A binder for this site had to cover a β-sheet surface on which leucine, methionine and aromatic side chains lay among polar groups and backbone atoms. Covering greasy patches sheds water favorably, but any polar group buried along with them needs a new hydrogen-bond partner. The target was a glyoxalase/bleomycin resistance protein/dioxygenase from Acidobacteriaceae, possibly a single domain of it, and the binder was a helical miniprotein of 68 residues. All structures were computed, and every effect on binding described here came from calculation rather than measurement.

Target sequence: MQLPFVHVELNTKDLEKTKAFYGELCGWEFNDATTEMGPYTTFLQGTLPSGGITTILDAPSPWLPYIGVEDIQAATDKAASLGANVFLRGHEVANVGWLSLLFDPNGTMVGLFQPVKM

Starting binder sequence: SSSSLLAAMMAVLMTANLSKDEMRQVLEVLKERFSDSSVERAVELLRKSYAAEHGDEEAEEIYREVFQ

Predicted starting complex, target first:
């Protein structure tokens, strides 16, 4: 079965400028929240993929996509066996799920995400 | 470029409350994969963030384990 992208995110040094650009280009509406891990702006809520924006660093980042998985440990182990360099494994985000962060064999960064079940 | 990649990596890592084992692994990857002055700054930021949650002594211990 094909696994989907479920979330995308980036960091920006200028949140309002970023919102203006994507709001005009894509029609996205933004929700500024504060999480246990700090400020987080969401967009495309309720769609796949959903989106998020952080402002923790004063520098732009590339988009970071997350692939949805059913079992974070098994998926991360498989990624490693395929040559990924895993730098965060199955990290729990309370009430949200578990994520892994890795570089694929060619050095491209991607995340894996397992949501909490209801 | 490598600084833009580091920014994406750091944006997530700075918001995660990393365990000791997670911090060690992150530092190992930074040491192995990146080799310029941006790595030194990234390591400094992570050490400070980790120390704020877990104390200076533990942060320094992990740093020594990875960078000897």
């Amino acid at each position: 079965m094909q696994l989907p992208f479920v979330h995308v995110e980036l960091n920006t040094k200028d949140l309002e400028k970023t919102k203006a650009f994507y709001g005009e280009l894509c029609g996205w509406e933004f929700n500024d929240a504060t999480t246990e891990m700090g400020p987080y702006t969401t967009f495309l809520q309720g769609t796949l993929p959903s989106g998020g924006i952080t402002t923790i660093l004063d520098a732009p980042s590339p988009w970071l996509p997350y692939i949805g998985v059913e079992d974070i440990q098994a998926a991360t182990d498989k990624a490693a066996s395929l040559g990924a360099n895993v730098f965060l494994r199955g990290h729990e985000v309370a009430n949200v799920g578990w994520l892994s962060l890795l570089f694929d064999p060619n050095g491209t960064m991607v995340g894996l995400f397992q949501p909490v079940k209801m | 470029s490598s600084s833009s990649l580091l920014a994406a990596m750091m944006a997530v890592l700075m918001t995660a409350n990393l365990s000791k084992d997670e911090m060690r692994q992150v530092l190992e990857v930074l040491k192995e994969r990146f080799s310029d002055s941006s790595v030194e700054r990234a390591v400094e930021l992570l050490r400070k963030s980790y120390a704020a949650e877990h104390g200076d002594e533990e942060a320094e211990e992990i740093y020594r384990e990875v960078f000897q």

In the starting model, the binder's first helix lay against target Phe87, Leu101, Phe103 and Met109, and also reached Asn11 and the loop residues Ile56, Leu57, Ser61 and Pro62. The second helix ran along the target stretch from Asn85 to His91 and touched Phe103 and Gly107. Each candidate was made from the working design, meaning the best one up to that point, and compared with it. Substitutions always refer to binder residues.

Changing Met9 to Phe brought a large predicted loss. The methionine, in the first helix, had nestled against target Phe87, Phe103 and Met109, whereas the phenylalanine variant could not be placed on the target with confidence. Both side chains are hydrophobic, so shape was the likely difficulty: a flexible chain can bend between aromatic rings where a rigid ring may not fit. Met9 was kept.

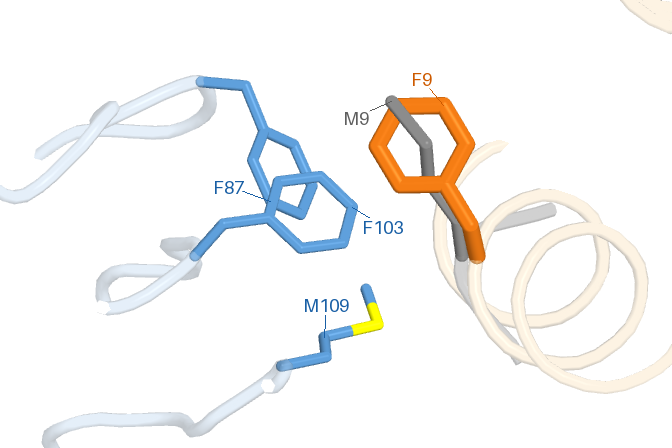
Met9 to Phe near target Phe87, Phe103 and Met109, with the old side chain in gray, the new one in orange and target residues in blue. Here and below, any dashes link polar atoms that lie close in one sampled model; only those that persist from model to model count as bonds in the text.

The candidate combining Met10 to Lys and Leu13 to Met ranked lower. Met10 had rested on target Leu57 and Leu13 on target Phe87. Afterward the binder sat differently, with Lys10 in a salt bridge to target Glu9 and Met13 against target Ile56. The new charge pair apparently did not make up for the original hydrophobic arrangement, though neither substitution could be blamed individually. Both were dropped.

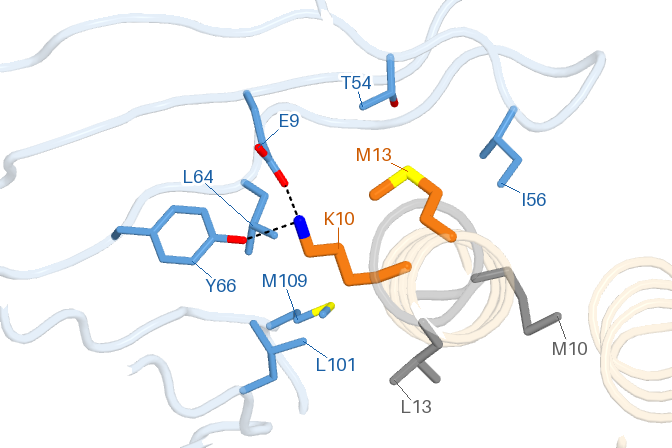
Met10 to Lys and Leu13 to Met, with target residues including Glu9, Ile56 and Leu64.

Leu5 to Gln together with Met14 to Leu gave a predicted gain. Near the start of the first helix, Leu5 had leaned on target Phe103 and Met109, while the glutamine instead hydrogen-bonded to the backbone of target Gly107. Farther along, Leu14 kept the methionine's contact with target Ile56 and added Leu57, and binder Ser4 came to touch target Pro62. An amide suits an available backbone group, and leucine suits an aliphatic patch, so either could have helped. The pair entered the working design.

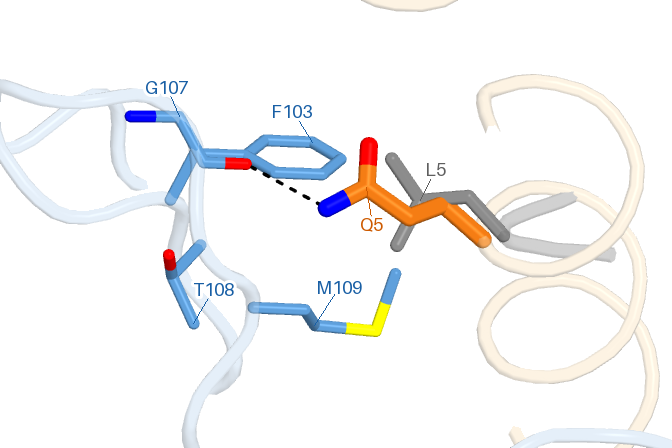
Leu5 to Gln beside target Phe103, Gly107, Thr108 and Met109.

With Thr15 to Arg, the design was expected to be a much stronger binder. At the end of the first helix, threonine had reached only target Met37 and Ile56. Arginine held on to those and extended to target Tyr40 and Thr54. No salt bridge appeared, so the benefit probably came from reach, with the long chain and flat guanidinium group covering a partly greasy, partly polar surface. Arg15 was carried forward.

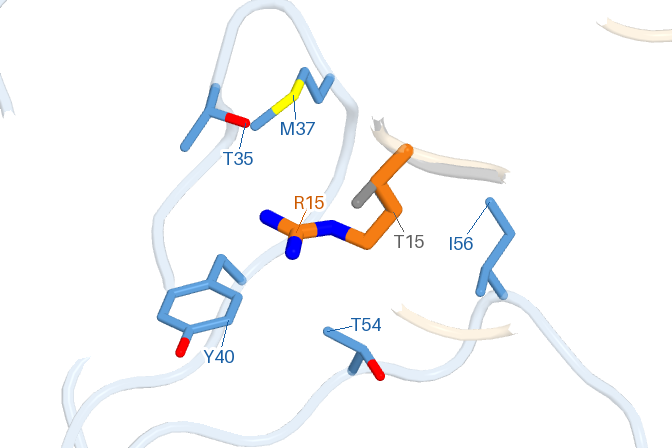
Thr15 to Arg among target Thr35, Met37, Tyr40, Thr54 and Ile56.

A predicted loss followed Glu22 to Gln and Val29 to Ile, both in the second helix. Glu22 had lain against target Leu88 and His91 and hydrogen-bonded to the histidine. Glutamine preserved that bond and the Leu88 contact but no longer pressed against His91, while Ile29 touched target Phe87 just as valine had. A neutral amide may have been a poorer partner for the histidine than a carboxylate, although the bulkier isoleucine could also have contributed. Neither was adopted.

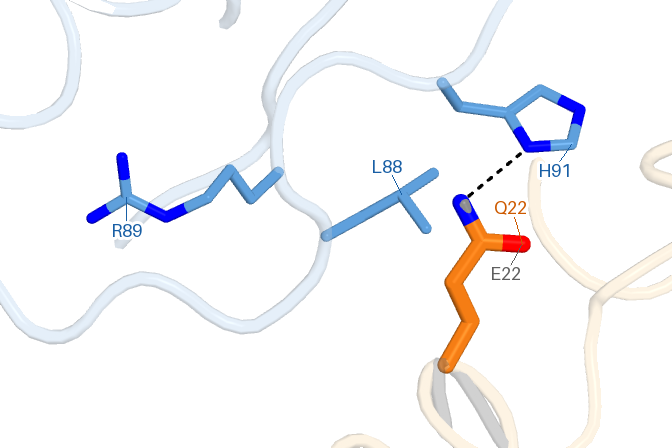
Glu22 to Gln next to target Leu88, Arg89 and His91.

Glu60 to Asp left the ranking essentially unchanged. This position, in the fourth helix, had no lasting contact with the target in either form. Shortening an acidic side chain away from the interface gave binding little to respond to, and the working design kept Glu60.

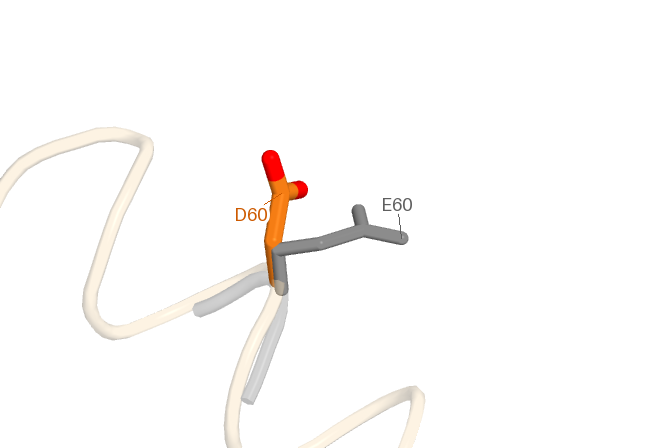
Glu60 to Asp, with no target residue near enough to be drawn.

The candidate carrying Ala11 to Met and Arg33 to Tyr was expected to be a weaker binder. In the first helix, Ala11 had touched only target Asn11, and methionine spread onto target Glu9, Leu10 and Leu64 as well. Binder Met10 also picked up target Leu57. In the second helix, Tyr33 stayed on target Phe103 but lacked the arginine's hydrogen bond to the Gly107 backbone. Losing that bond, or crowding polar target groups with methionine, may have outweighed the wider contact. Both substitutions were set aside.

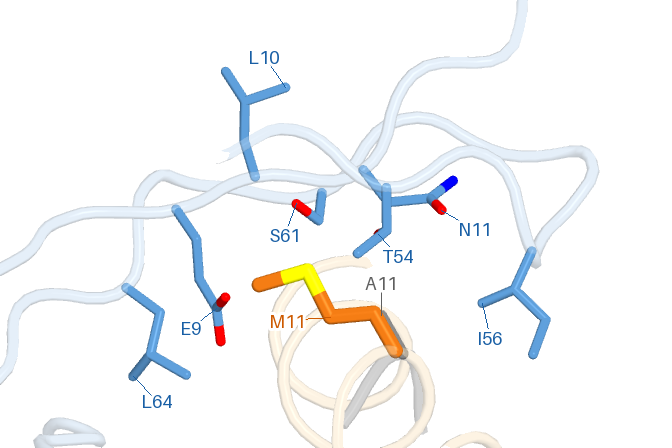
Ala11 to Met, with target residues including Glu9, Leu10, Asn11 and Leu64.

Leu14 to Trp ranked far lower. Leucine had spanned target Ile56 and Leu57, but tryptophan touched only Ile56, and binder Met10 met Leu57 instead. So small a change in contacts hardly accounted for the size of the drop. A plausible reading was that this loop surface accommodated a medium aliphatic chain, such as methionine or leucine, more readily than a broad, rigid indole. Leu14 stayed.

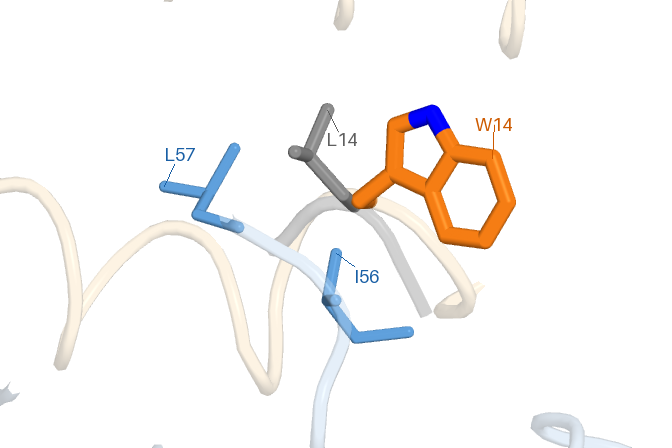
Leu14 to Trp beside target Ile56 and Leu57.

Pairing Ala11 to Ile with Arg15 to Ala produced a large predicted loss. Isoleucine added target Thr54 and Ser61 to the alanine's contact with Asn11, and binder Leu18 reached target Leu88. Ala15, however, only grazed target Met37 and Ile56 and left Tyr40 behind. Given what arginine had achieved as a single substitution, its removal was the likelier cause, though a β-branched residue at position 11 may have added to the cost. The working design retained Ala11 and Arg15.

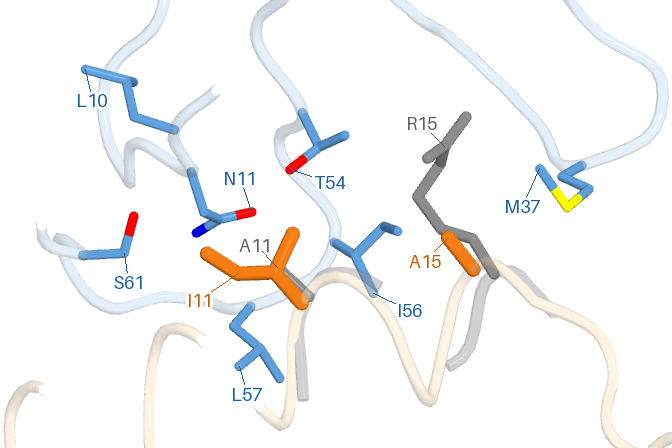
Ala11 to Ile and Arg15 to Ala, with target residues including Asn11, Met37, Thr54, Ile56 and Ser61.

Glu22 to Leu was expected to make a much weaker binder. Leucine still met target Leu88, but both the hydrogen bond and the close contact with target His91 disappeared, and binder Leu13 came away from target Phe87. Together with the earlier glutamine candidate, this suggested that the position needed a polar partner for the histidine, preferably a carboxylate, and that hydrophobic contact with Leu88 was not enough. Glu22 remained.

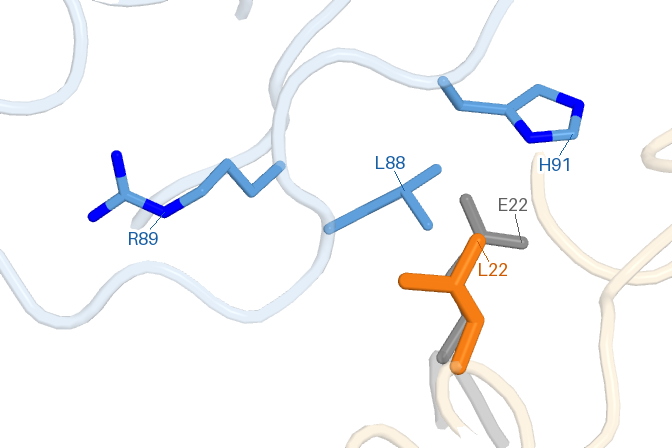
Glu22 to Leu next to target Leu88, Arg89 and His91.

The ranking fell steeply with Met9 to Asp. In the working design, the methionine lay against target Phe87 and Met109, and with aspartate there was no reliable model of the complex. A short, charged side chain would be costly to strip of water and could not fill that nonpolar space. Since phenylalanine had also fared badly, the position seemed to require both hydrophobicity and a suitable shape. Met9 was again retained.

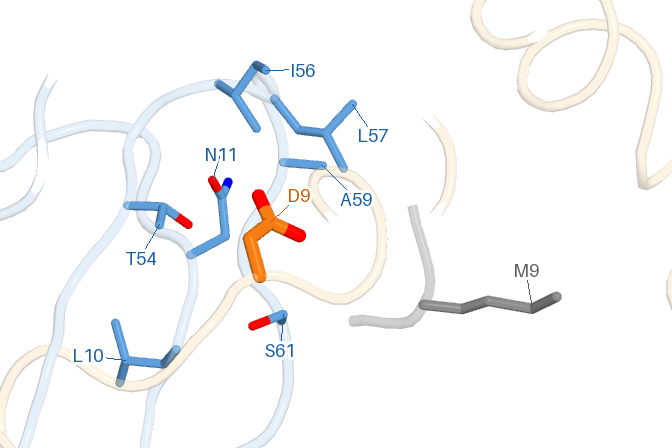
Met9 to Asp, with the variant overlaid on the earlier design's placement and target residues including Asn11, Thr54, Ile56 and Leu57 drawn.

Val12 to Arg resulted in a predicted loss. The valine, in the first helix, had sat on target Leu101. Arginine maintained that contact and added a hydrogen bond to target Tyr66, so the contacts alone did not explain the outcome. Bringing a charge into largely hydrophobic surroundings may have cost more than the bond returned. The substitution was not kept.

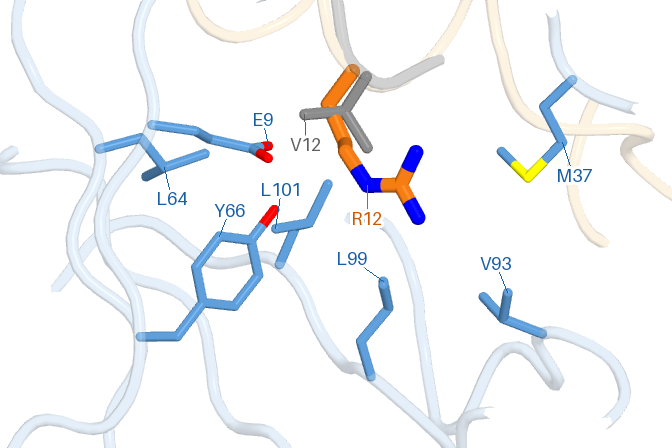
Val12 to Arg among target residues including Leu64, Tyr66, Val93 and Leu101.

Ala7 to Leu with Ala8 to Asn ranked about level with the working design. In the first helix, position 7 traded target Ser61 for Leu57 and Ala59. Asn8 kept the alanine's contact with target Pro62, reached Met109, and hydrogen-bonded to Ser61 and the Pro62 backbone. Binder Gln5 gained contact with target Phe103 and a bond to the Met109 backbone, while binder Leu14 lost Leu57. The new bonds may largely have replaced bonds to water, leaving no net advantage. Both alanines stayed.

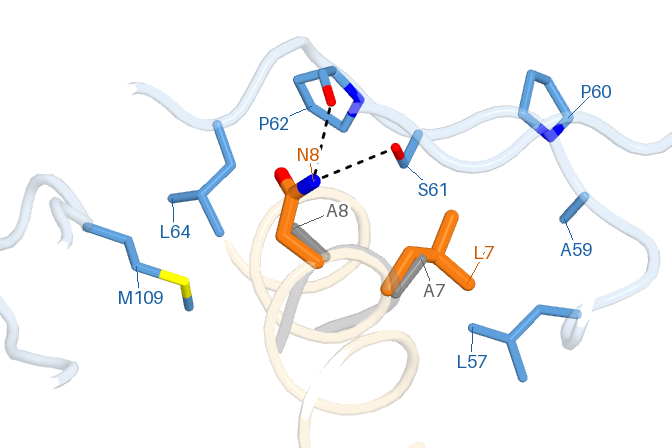
Ala7 to Leu and Ala8 to Asn, with target residues including Leu57, Ala59, Ser61, Pro62 and Met109.

No clear predicted change came from Ala16 to Arg, in the loop after the first helix. Alanine had touched target His91, and arginine touched Met37 too. Binder Arg15 also formed a hydrogen bond to target Thr35, and binder Gln5 met target Phe103. The position evidently had room for a long side chain, but the added contacts may have been offset by restraining and partly burying a flexible, charged group. Arg16 was not taken up.

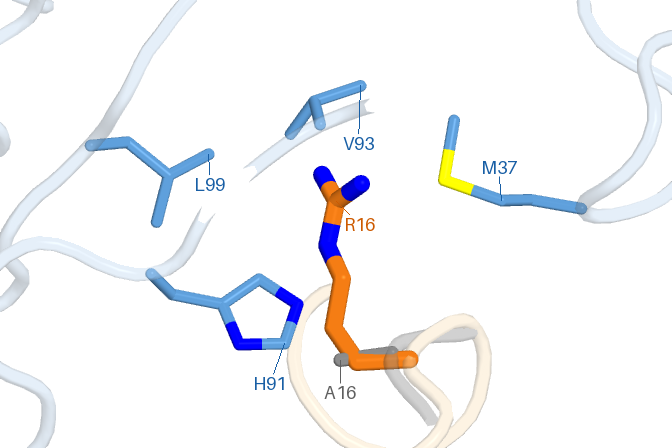
Ala16 to Arg near target Met37, His91, Val93 and Leu99.

Ala16 to Leu combined with Val39 to Leu ranked higher. Leu16 lay against target His91, as alanine had, and position 39, in the third helix, made no steady contact with the target before or after. Elsewhere, binder Val26 gained target Phe87 and binder Phe34 let go of target Phe103. Leu16 might have covered the histidine more fully without introducing a charge, or Leu39 might have steadied the binder's fold, since leucine favors helices more than valine does. The contacts did not settle which mattered, and both joined the working design.

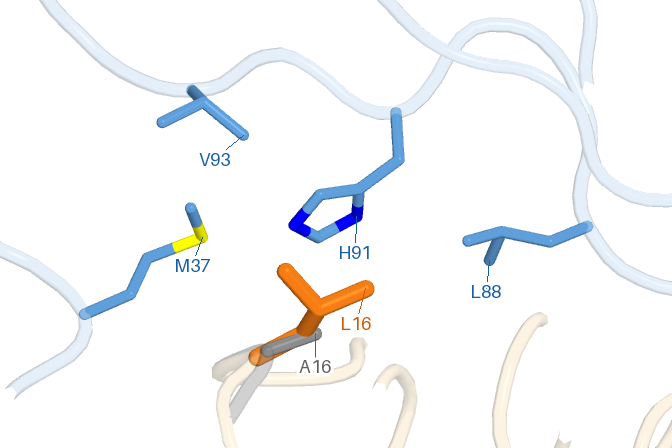
Ala16 to Leu near target Met37, Leu88, His91 and Val93.

Asn17 to Pro along with Ala42 to Leu was expected to yield a weaker binder. Loop position 17 only brushed target His91 with either side chain, and position 42, in the third helix, had no persistent target contact. Binder Gln5 gained a hydrogen bond to the backbone of target Met109, while binder Leu14 slipped off target Leu57. The effect was presumably indirect, arising from a stiffer loop or extra bulk within the binder. The pair was discarded.

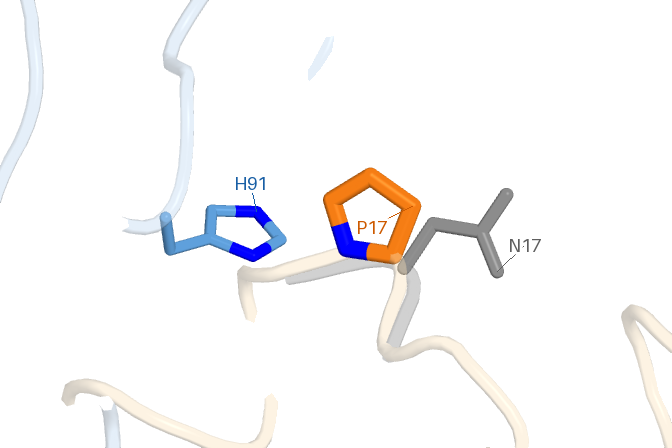
Asn17 to Pro beside target His91.

The candidate with Gln25 to Asn and Val29 to Ala ranked about the same as the working design. In the second helix, Gln25 had hydrogen-bonded to the backbone of target Val86 and rested on Phe87, whereas the shorter asparagine scarcely reached Phe87. Val29 had touched target Asn85, Phe87 and Phe103, of which alanine kept only Phe87, and binder Val26 lost its contact with that ring. The thinner interface carried no evident penalty, suggesting that these contacts contributed little. The working design was left as it stood.

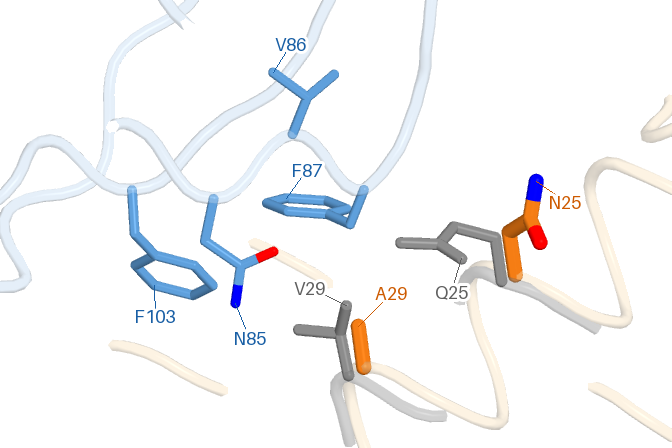
Gln25 to Asn and Val29 to Ala by target Asn85, Val86, Phe87 and Phe103.

Asn17 to Pro on its own brought neither a predicted gain nor a predicted loss. Like asparagine, proline made only glancing contact with target His91. The loop therefore seemed to tolerate it, which pointed to Leu42, alone or in combination with proline, as the source of the earlier drop. Asn17 was kept.

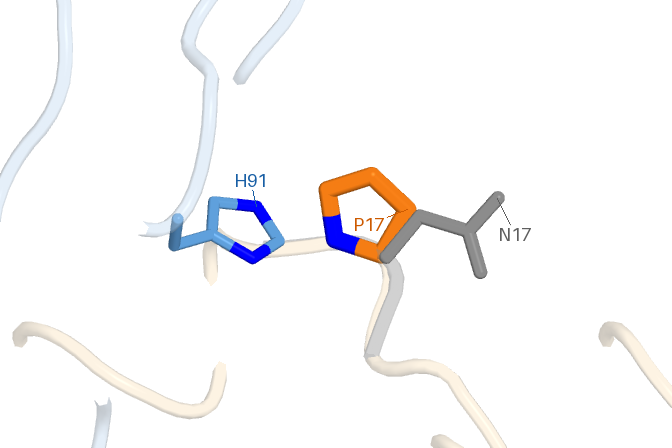
Asn17 to Pro as a single substitution, with target His91.

The best design overall carried Leu5 to Gln, Met14 to Leu, Thr15 to Arg, Ala16 to Leu and Val39 to Leu. It was expected to be a much stronger binder than the starting design, and its interface was modelled with confidence.

Final binder sequence: SSSSQLAAMMAVLLRLNLSKDEMRQVLEVLKERFSDSSLERAVELLRKSYAAEHGDEEAEEIYREVFQ

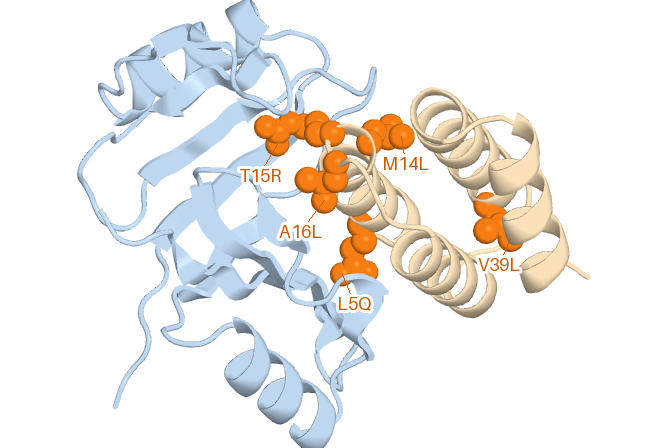
The whole final complex, with the target in pale blue, the binder in pale orange and side chains that differ from the start as orange spheres.

Taken together, the predictions favored a first helix with closely fitted nonpolar side chains: a flexible Met9 against target Phe87, Phe103 and Met109, a compact Val12 on target Leu101, and a medium-sized Leu14 on target Ile56 and Leu57. Beside these, they favored the long Arg15 across target Met37, Tyr40, Thr54 and Ile56, and Glu22 as a hydrogen-bond partner for target His91. Gln5 and Arg33, both bonded to the target's Gly107 backbone, along with Leu13 on target Phe87 and Leu16 on target His91, also belonged to the preferred interface, although they were only varied into or out of those forms in pairs. Binder positions 7, 8, 17, 25 and 60 accepted the changes tried, and position 29 accepted alanine.

The predictions disfavored aromatic bulk at binder positions 9 and 14, aspartate at 9, arginine at 12, a short side chain at 15 and a purely hydrophobic one at 22. Larger residues at position 11 appeared only in pairs that ranked lower, which was grounds for caution rather than proof. Throughout, an added contact or hydrogen bond was a poor guide to predicted binding unless the side chain's size and polarity also suited the surface it covered.